The target is a protein acetyllysine N-acetyltransferase from Chloroflexota, and the binder is an 82-residue miniprotein. All structures and outcomes here are a structural model's predictions, plausible but untested by experiment.

Target sequence: MTASHRLALIQRASEMISAARYVVAFTGAGISTPSGIPDFRGEKSGLWQRYDPMQVASRSAFFHSPTLFFDWFRPLFMTSWDSQPNDAHHQLSALEKQGLLKSIITQNIDGLHKKAGSQHVLELHGTALTFSCPKCLTSVSGEEVFSQFSSGNPSPYCANCSGILKPDVVLFEESLPQDIWDQAQNEADKADLMFVIGSSLEVYPANSIPQAAMRHGCKLIFNNLSRTPMDEMADLCIPMDTAEFFPLLMTQLIK

Starting binder: MKKNYKIEKVEVSKEEYFDYLEKLNKIYFESKKPFSMKGQLPEGVKSDPKVMKDVQAAVQSGNFIYILQLEDGKFFFIRVEL

In silico complex, binder last:
Amino acid sequence: MTASHRLALIQRASEMISAARYVVAFTGAGISTPSGIPDFRGEKSGLWQRYDPMQVASRSAFFHSPTLFFDWFRPLFMTSWDSQPNDAHHQLSALEKQGLLKSIITQNIDGLHKKAGSQHVLELHGTALTFSCPKCLTSVSGEEVFSQFSSGNPSPYCANCSGILKPDVVLFEESLPQDIWDQAQNEADKADLMFVIGSSLEVYPANSIPQAAMRHGCKLIFNNLSRTPMDEMADLCIPMDTAEFFPLLMTQLIK
Amino acid sequence: MKKNYKIEKVEVSKEEYFDYLEKLNKIYFESKKPFSMKGQLPEGVKSDPKVMKDVQAAVQSGNFIYILQLEDGKFFFIRVEL
Repeated sequence: MTASHRLALIQRASEMISAARYVVAFTGAGISTPSGIPDFRGEKSGLWQRYDPMQVASRSAFFHSPTLFFDWFRPLFMTSWDSQPNDAHHQLSALEKQGLLKSIITQNIDGLHKKAGSQHVLELHGTALTFSCPKCLTSVSGEEVFSQFSSGNPSPYCANCSGILKPDVVLFEESLPQDIWDQAQNEADKADLMFVIGSSLEVYPANSIPQAAMRHGCKLIFNNLSRTPMDEMADLCIPMDTAEFFPLLMTQLIK
Repeated sequence: MKKNYKIEKVEVSKEEYFDYLEKLNKIYFESKKPFSMKGQLPEGVKSDPKVMKDVQAAVQSGNFIYILQLEDGKFFFIRVEL
């Protein structure tokens, strides 16, 4: 892609944001790969090349085989815990602080939007960074779980009842949290512009959120490195690294 | 998926497309074992409770594929009969 073509795409995105009244971002794994987070939902390049997801990442797997569950989850948690926001996360936070972005709806569980300072973040699939005890219902911080893993415990235990802690992640066989889903639908209904960032929109039910926005006339900007089958939904496609695109977009918005 | 499938592409209105999407979301939240899948359920799901039960069983067993398609500004269902 030529430099002049890249500039034209950035300028078009800037014009669309400046004309919009209610901008929402919808993010997937691609926004976090520059931070070193592997695509955990990707069938070809993700964690699932090593594990059968129905054997390890389901509600049934957590309760019946917690040792197997934590064999895949512990590296995911430790990677997410140590990772830092990249420039795309920071620029979305900056857009929010300027009033140009109203909310972020994310498929990601890495917590990086919140680490970057974004306040209105709807985590459709929950988070890898906090835990709950299924037995006594106590919430447990990621810091306590990090301490247990770092001390050599392969599975984290509840201090109150010694039950095995469950991460606040939506597993296979579990519903998305209804309250977060309803809030995301409400944001999609209000949006007149939505950025779809680092998501191919292939996985139901999360992929219905940008479609719901489109029903009511919302314009869609896709920021993905590669073309996707869903590109025909977009009013503008930006095939750039998200961590490169967003700083350049902010420069245009200041002009 | 090892079954012989009949595949039909049907152009639908924008309203029919989004009505099915909304119905699919309702089925998802009413399911005892919610599903995640590529694509969307075919047209017949919302008209027959027996079909809905069969769809849920097929999704839970991994024997189920549905695709919803936008093409040239038009709305389509690609229905795969189980």

The binder lays its first helix across the target. Tyr17, Phe18 and Leu21 meet target Gln211, while Asp19 and Glu22 form salt bridges with target Arg215. Further along, Leu24, Asn25, Tyr28 and the following loop gather around target Tyr204, and Phe29 reaches target Trp181. Mutations are always in the binder, and residues numbered above 82 always belong to the target.

Q: Leu24 packs against Tyr204 and hydrogen-bonds to it through its backbone. Is my colleague right that Leu24Asp is predicted to bind more poorly than the starting design?

A: Yes, predicted binding is far weaker, and the model cannot place the binder reliably. Aspartate probably loses the greasy contact with the ring and puts a charge where it is hard to solvate.

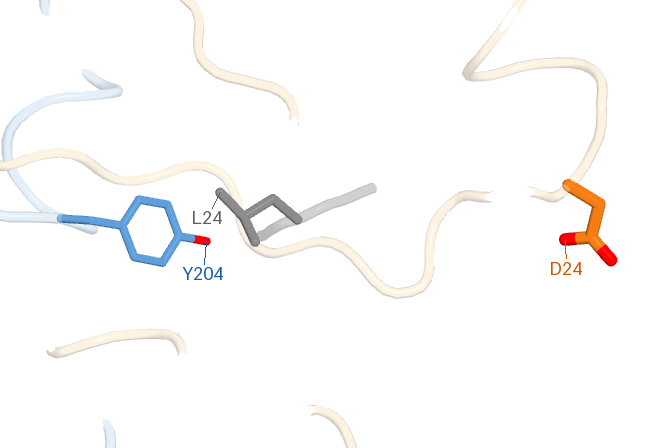
Leu24Asp near target Tyr204, overlaid on the earlier pose, with the old side chain gray, the new one orange and target residues blue. The close-ups each come from a single predicted structure, whose polar contacts are dashed; the text counts only contacts that most of the models share.

Q: How is predicted binding affected if the same leucine on Tyr204 becomes histidine, Leu24His?

A: Very negatively, the model predicts, again with no dependable pose. Two different polar replacements fare badly, suggesting that this position needs a nonpolar side chain. The starting design stays.

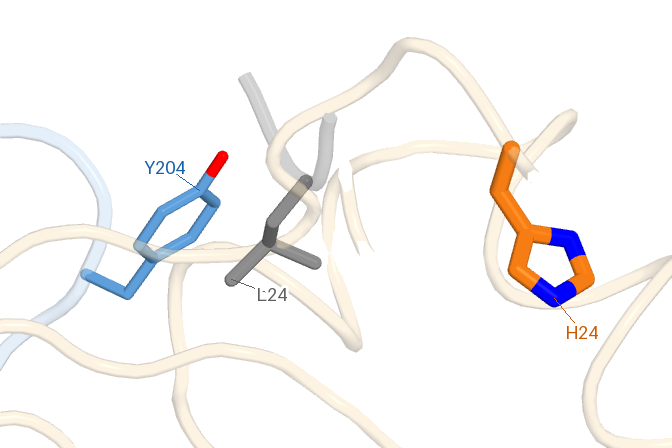
Leu24His near target Tyr204, overlaid on the earlier pose.

Q: Pro34, in the binder's loop, rests on Glu173, Glu174 and Ser175. Can you tell me whether Pro34Tyr damages the interface?

A: Yes, predicted binding suffers. The pose is too uncertain for contacts to explain why, though losing proline's rigidity may matter in the loop as it stands.

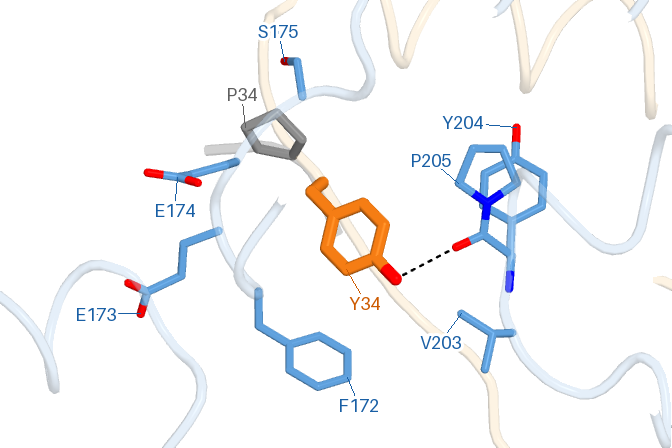
Pro34Tyr beside target residues Phe172 to Ser175 and Val203 to Pro205.

Q: Is the starting design predicted to bind better or worse with Pro34Tyr, Lys50Asp and Gln56Met together? Of the three old residues, only the proline steadily touches the target.

A: Worse, according to the model, with no settled pose. The added mutations do not rescue the tyrosine, and their own effects cannot be separated.

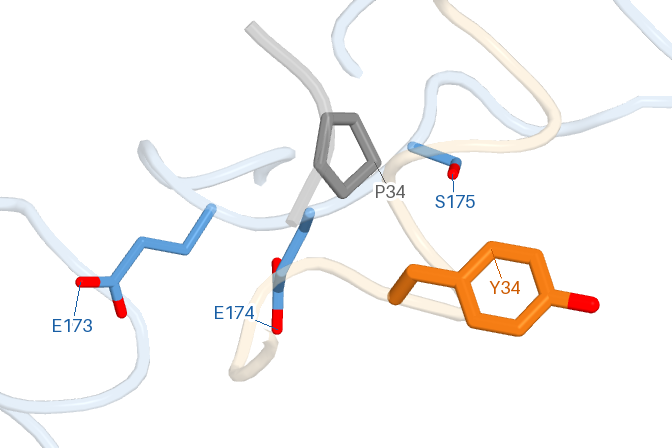
Pro34Tyr near target Glu173, Glu174 and Ser175, overlaid on the earlier pose.

Q: What's the verdict on Phe18Leu, Ser36Ala and Asp54Gly together? Phe18 packs on Gln211 and Arg215, Ser36 hydrogen-bonds to the backbone of Tyr204, and binder Asp54 has no lasting contact.

A: Very favourable: predicted binding improves greatly, and this becomes the best design so far. Leu18 still packs on Gln211, and its backbone bonds to Arg215. Ala36 takes over from Met37 a backbone-to-backbone hydrogen bond with Tyr204, while Gly54 stays out of contact.

Elsewhere, Tyr17 gains packing on Gln211, Met37 on Phe172, and binder Gln40 on target Met54. Leu24 stops packing on Tyr204, as does Leu70 on Met214. Smaller side chains may let the binder reseat itself, but no one mutation can take the credit.

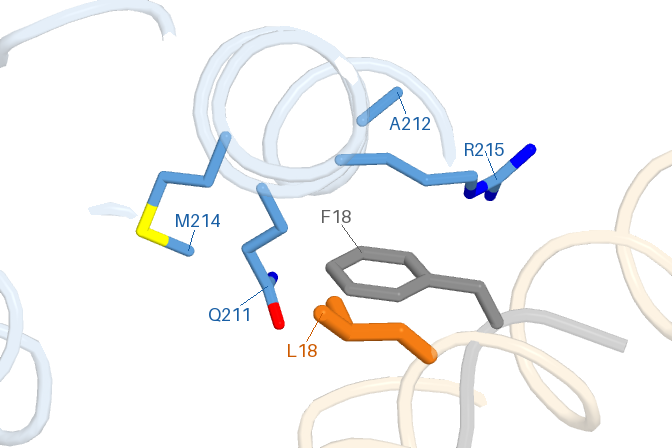
Phe18Leu beside target Gln211, Ala212, Met214 and Arg215.

Q: Gly73, in a binder loop, only grazes Glu232. Does Gly73His improve on the best design so far?

A: No, predicted binding is about the same, and glycine stays. His73 packs on Glu232 and bonds to it through side chain and backbone, while the backbones of binder Lys38 and Gly39 bond to target Glu43. Such polar contacts may merely replace bonds to water.

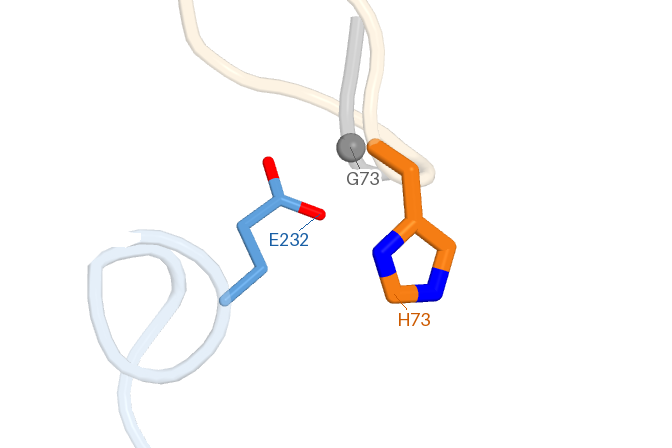
Gly73His beside target Glu232.

Q: Phe29 packs on Leu176, Gln178 and Trp181. My colleague thinks Phe29Met will have poorer predicted binding than the best design so far. Do you agree?

A: Yes, the predicted loss is large, and the pose becomes uncertain. Methionine is also hydrophobic, so this patch probably needs the broad, rigid face of an aromatic ring.

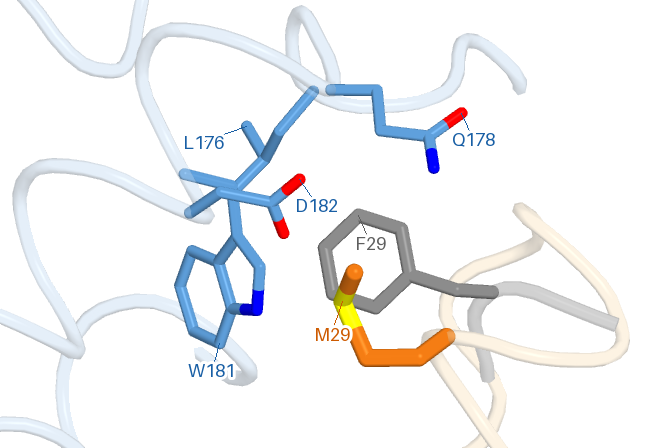
Phe29Met beside target Leu176, Gln178, Trp181 and Asp182.

Q: How does modelled binding respond to Glu22Trp, Phe29Met and Gly73Glu together? These replace the glutamate facing Arg215, the ring on Trp181 and the glycine next to Glu232.

A: It is predicted to fall sharply, with no reliable placement. Phe29Met did that alone, so we learn little about the other two mutations except that they do not compensate.

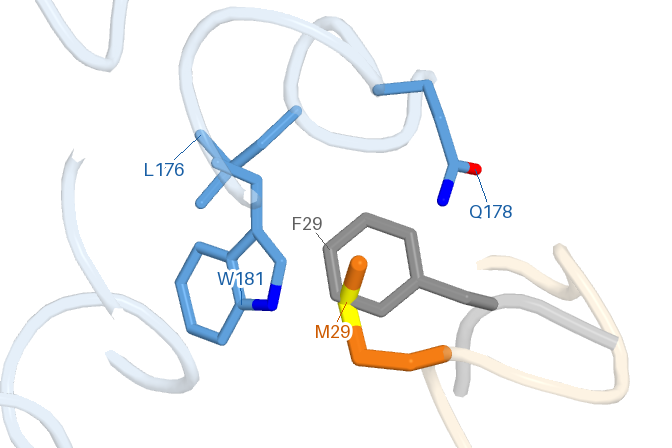
Phe29Met beside target Leu176, Gln178 and Trp181.

Q: Gln56, on the binder's second strand, now hydrogen-bonds to Asn207 through its backbone. Could you say whether Gln56Met alone harms the interface?

A: No, it is predicted to benefit binding, and it joins the best design so far. Met56 keeps the backbone bond and adds packing on Pro229 and Met230, while Ala36 gains contact with Phe172. A flexible nonpolar side chain plausibly suits the proline and methionine better than an amide does.

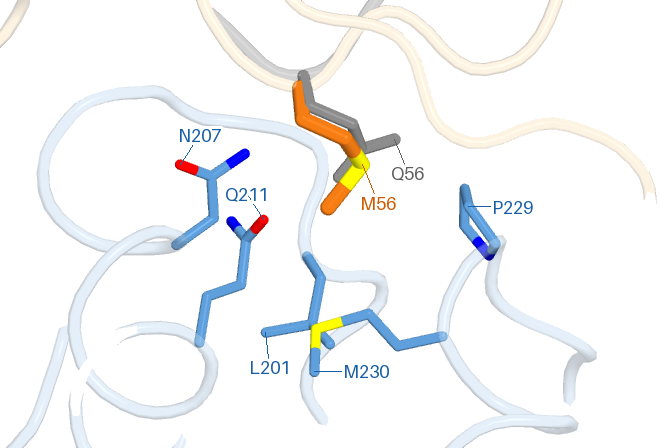
Gln56Met beside target Leu201, Asn207, Gln211, Pro229 and Met230.

Q: Would predicted binding be better or worse after Tyr17Arg, Leu24Val and Phe29Leu? Tyr17 packs on and hydrogen-bonds to Gln211, Leu24's backbone bonds to Tyr204, and Phe29 covers Leu176, Gln178 and Trp181.

A: Much worse, the model suggests, and no clear pose emerges. Two aromatic rings go at once, and valine favours helices less than leucine does. Any of these changes could be responsible.

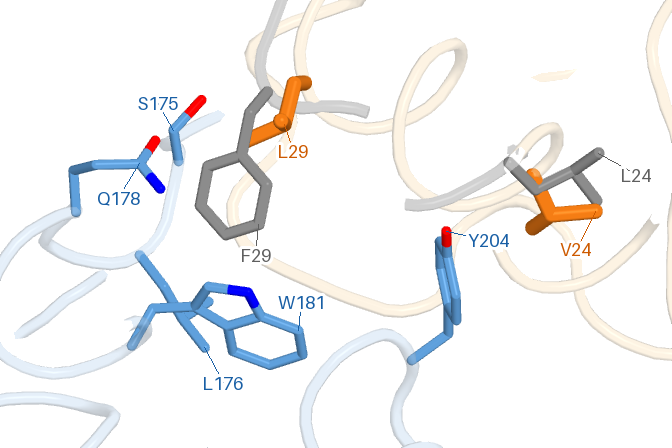
Phe29Leu and Leu24Val near target Ser175, Leu176, Gln178, Trp181 and Tyr204, overlaid on the earlier pose.

Q: What's the verdict on Glu22Phe, Asn25Gln and Ser31Thr? Glu22 now only brushes Arg215, and Ser31 just reaches Ser175. Asn25 packs on Trp181 and Tyr204 and hydrogen-bonds to Tyr204 and Ser208.

A: Unfavourable, with far weaker predicted binding. Phe22 hardly meets Arg215, and Thr31 has no steady contact. Gln25 keeps the backbone bond to Tyr204 and the bond to Ser208, but loses its packing and its side-chain bond to Tyr204. Ala36 loses its hold on Phe172 and Tyr204, and Pro34 leaves Glu174. The longer amide may disturb this tight cluster, though it is not tested alone.

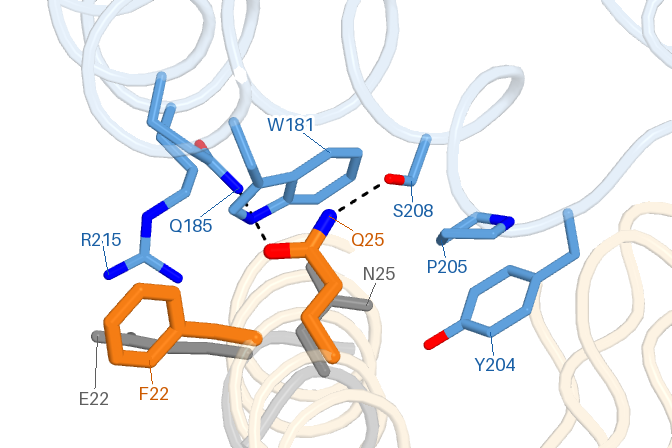
Asn25Gln and Glu22Phe with target Trp181, Gln185, Tyr204, Pro205, Ser208 and Arg215.

Q: Is the combination of Glu15Leu, Asn25Ser and Asp72Val an improvement? Glu15 and Asp72 make only glancing contact with Arg215 and Glu232, respectively, while Asn25 links Trp181, Tyr204 and Ser208.

A: No, it is a large predicted regression, without a trustworthy pose. Asn25Ser is the natural suspect, since serine may be too short to span those partners, but its companions could contribute.

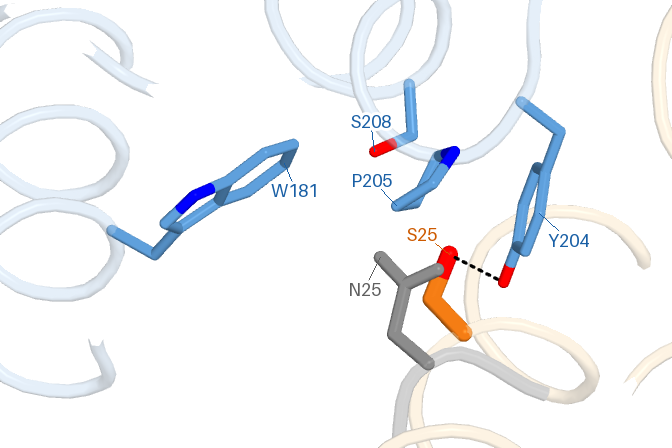
Asn25Ser beside target Trp181, Tyr204, Pro205 and Ser208.

Q: Pro34 now packs on Glu173 and Glu174. Is it true, as my colleague thinks, that Pro34Tyr would weaken the predicted binding of the best design so far?

A: No, it is predicted to bind more strongly, and the tyrosine is kept. Tyr34 hydrogen-bonds to the backbones of Glu173 and Glu174 and packs on Glu173 and Tyr204. Met37 gains Val203 and Met56 gains Gln211, although Tyr28 loses packing on Leu176.

This same mutation hurt the starting design in an earlier step. The intervening changes, perhaps including nearby Ser36Ala, seem to position the loop so that both ring and hydroxyl find partners.

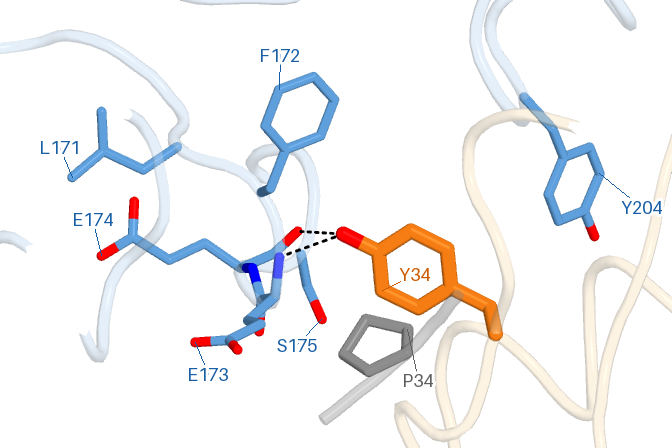
Pro34Tyr beside target residues Leu171 to Ser175 and Tyr204.

Q: Gly73 lightly touches Glu232 and Met233. What does Gly73Ser do to computed binding?

A: Little, by the model's estimate, so glycine remains. Ser73 bonds to Glu232 through backbone and side chain. As with histidine, extra hydrogen bonds here apparently bring no net gain.

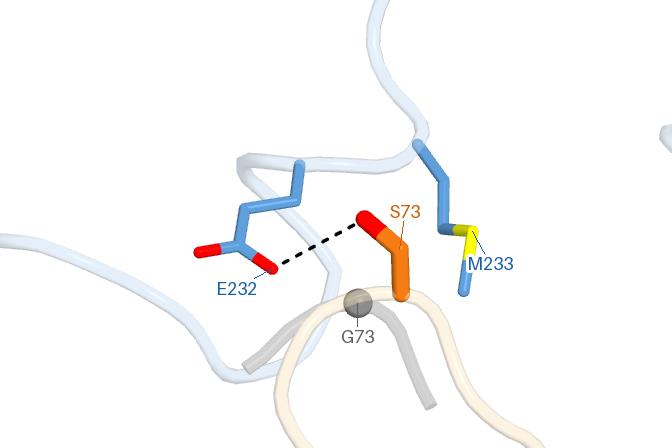
Gly73Ser beside target Glu232 and Met233.

Q: Tyr17 packs against Gln211 and hydrogen-bonds to it. Can you tell me whether Tyr17Ile damages the interface?

A: Yes, predicted binding suffers badly, and the binder has no convincing placement. Isoleucine lacks both the flat ring and the hydroxyl, and either could be what Gln211 needs. Tyrosine stays.

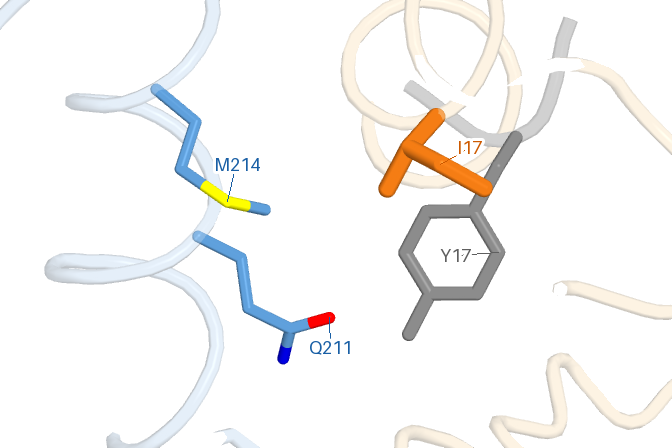
Tyr17Ile near target Gln211 and Met214, overlaid on the earlier pose.

The best design overall carries Phe18Leu, Pro34Tyr, Ser36Ala, Asp54Gly and Gln56Met. Its interface is confidently modelled, and it is predicted to bind far better than the start.

Final binder: MKKNYKIEKVEVSKEEYLDYLEKLNKIYFESKKYFAMKGQLPEGVKSDPKVMKGVMAAVQSGNFIYILQLEDGKFFFIRVEL

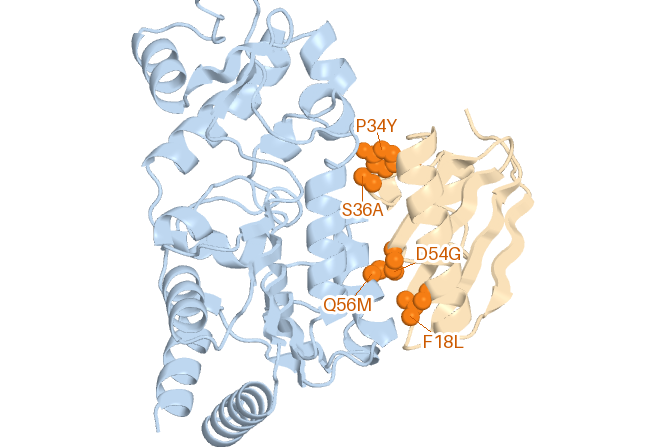
The whole final complex, with the target pale blue, the binder pale orange and side chains that differ from the start as orange spheres.

The predictions favour a binder that surrounds target Tyr204, using Leu24, Asn25, Tyr28 and Ala36, with Ala57 and Val59 packing from a strand. They favour phenylalanine at 29 against Trp181, tyrosine at 17 against Gln211, and methionine at 56 over Pro229 and Met230. Leu18 and Leu21 add packing on Gln211, and Asp19 pairs with Arg215. Tyrosine at 34 suits the backbone of Glu173 and Glu174, but helps only in the later design, where Leu18, Ala36, Gly54 and Met56 are already present.

The predictions argue against polar residues at 24, against giving up the rings at 17 and 29 and, less certainly, against lengthening or shortening Asn25. Extra hydrogen bonds from position 73 to Glu232 appear to offer little.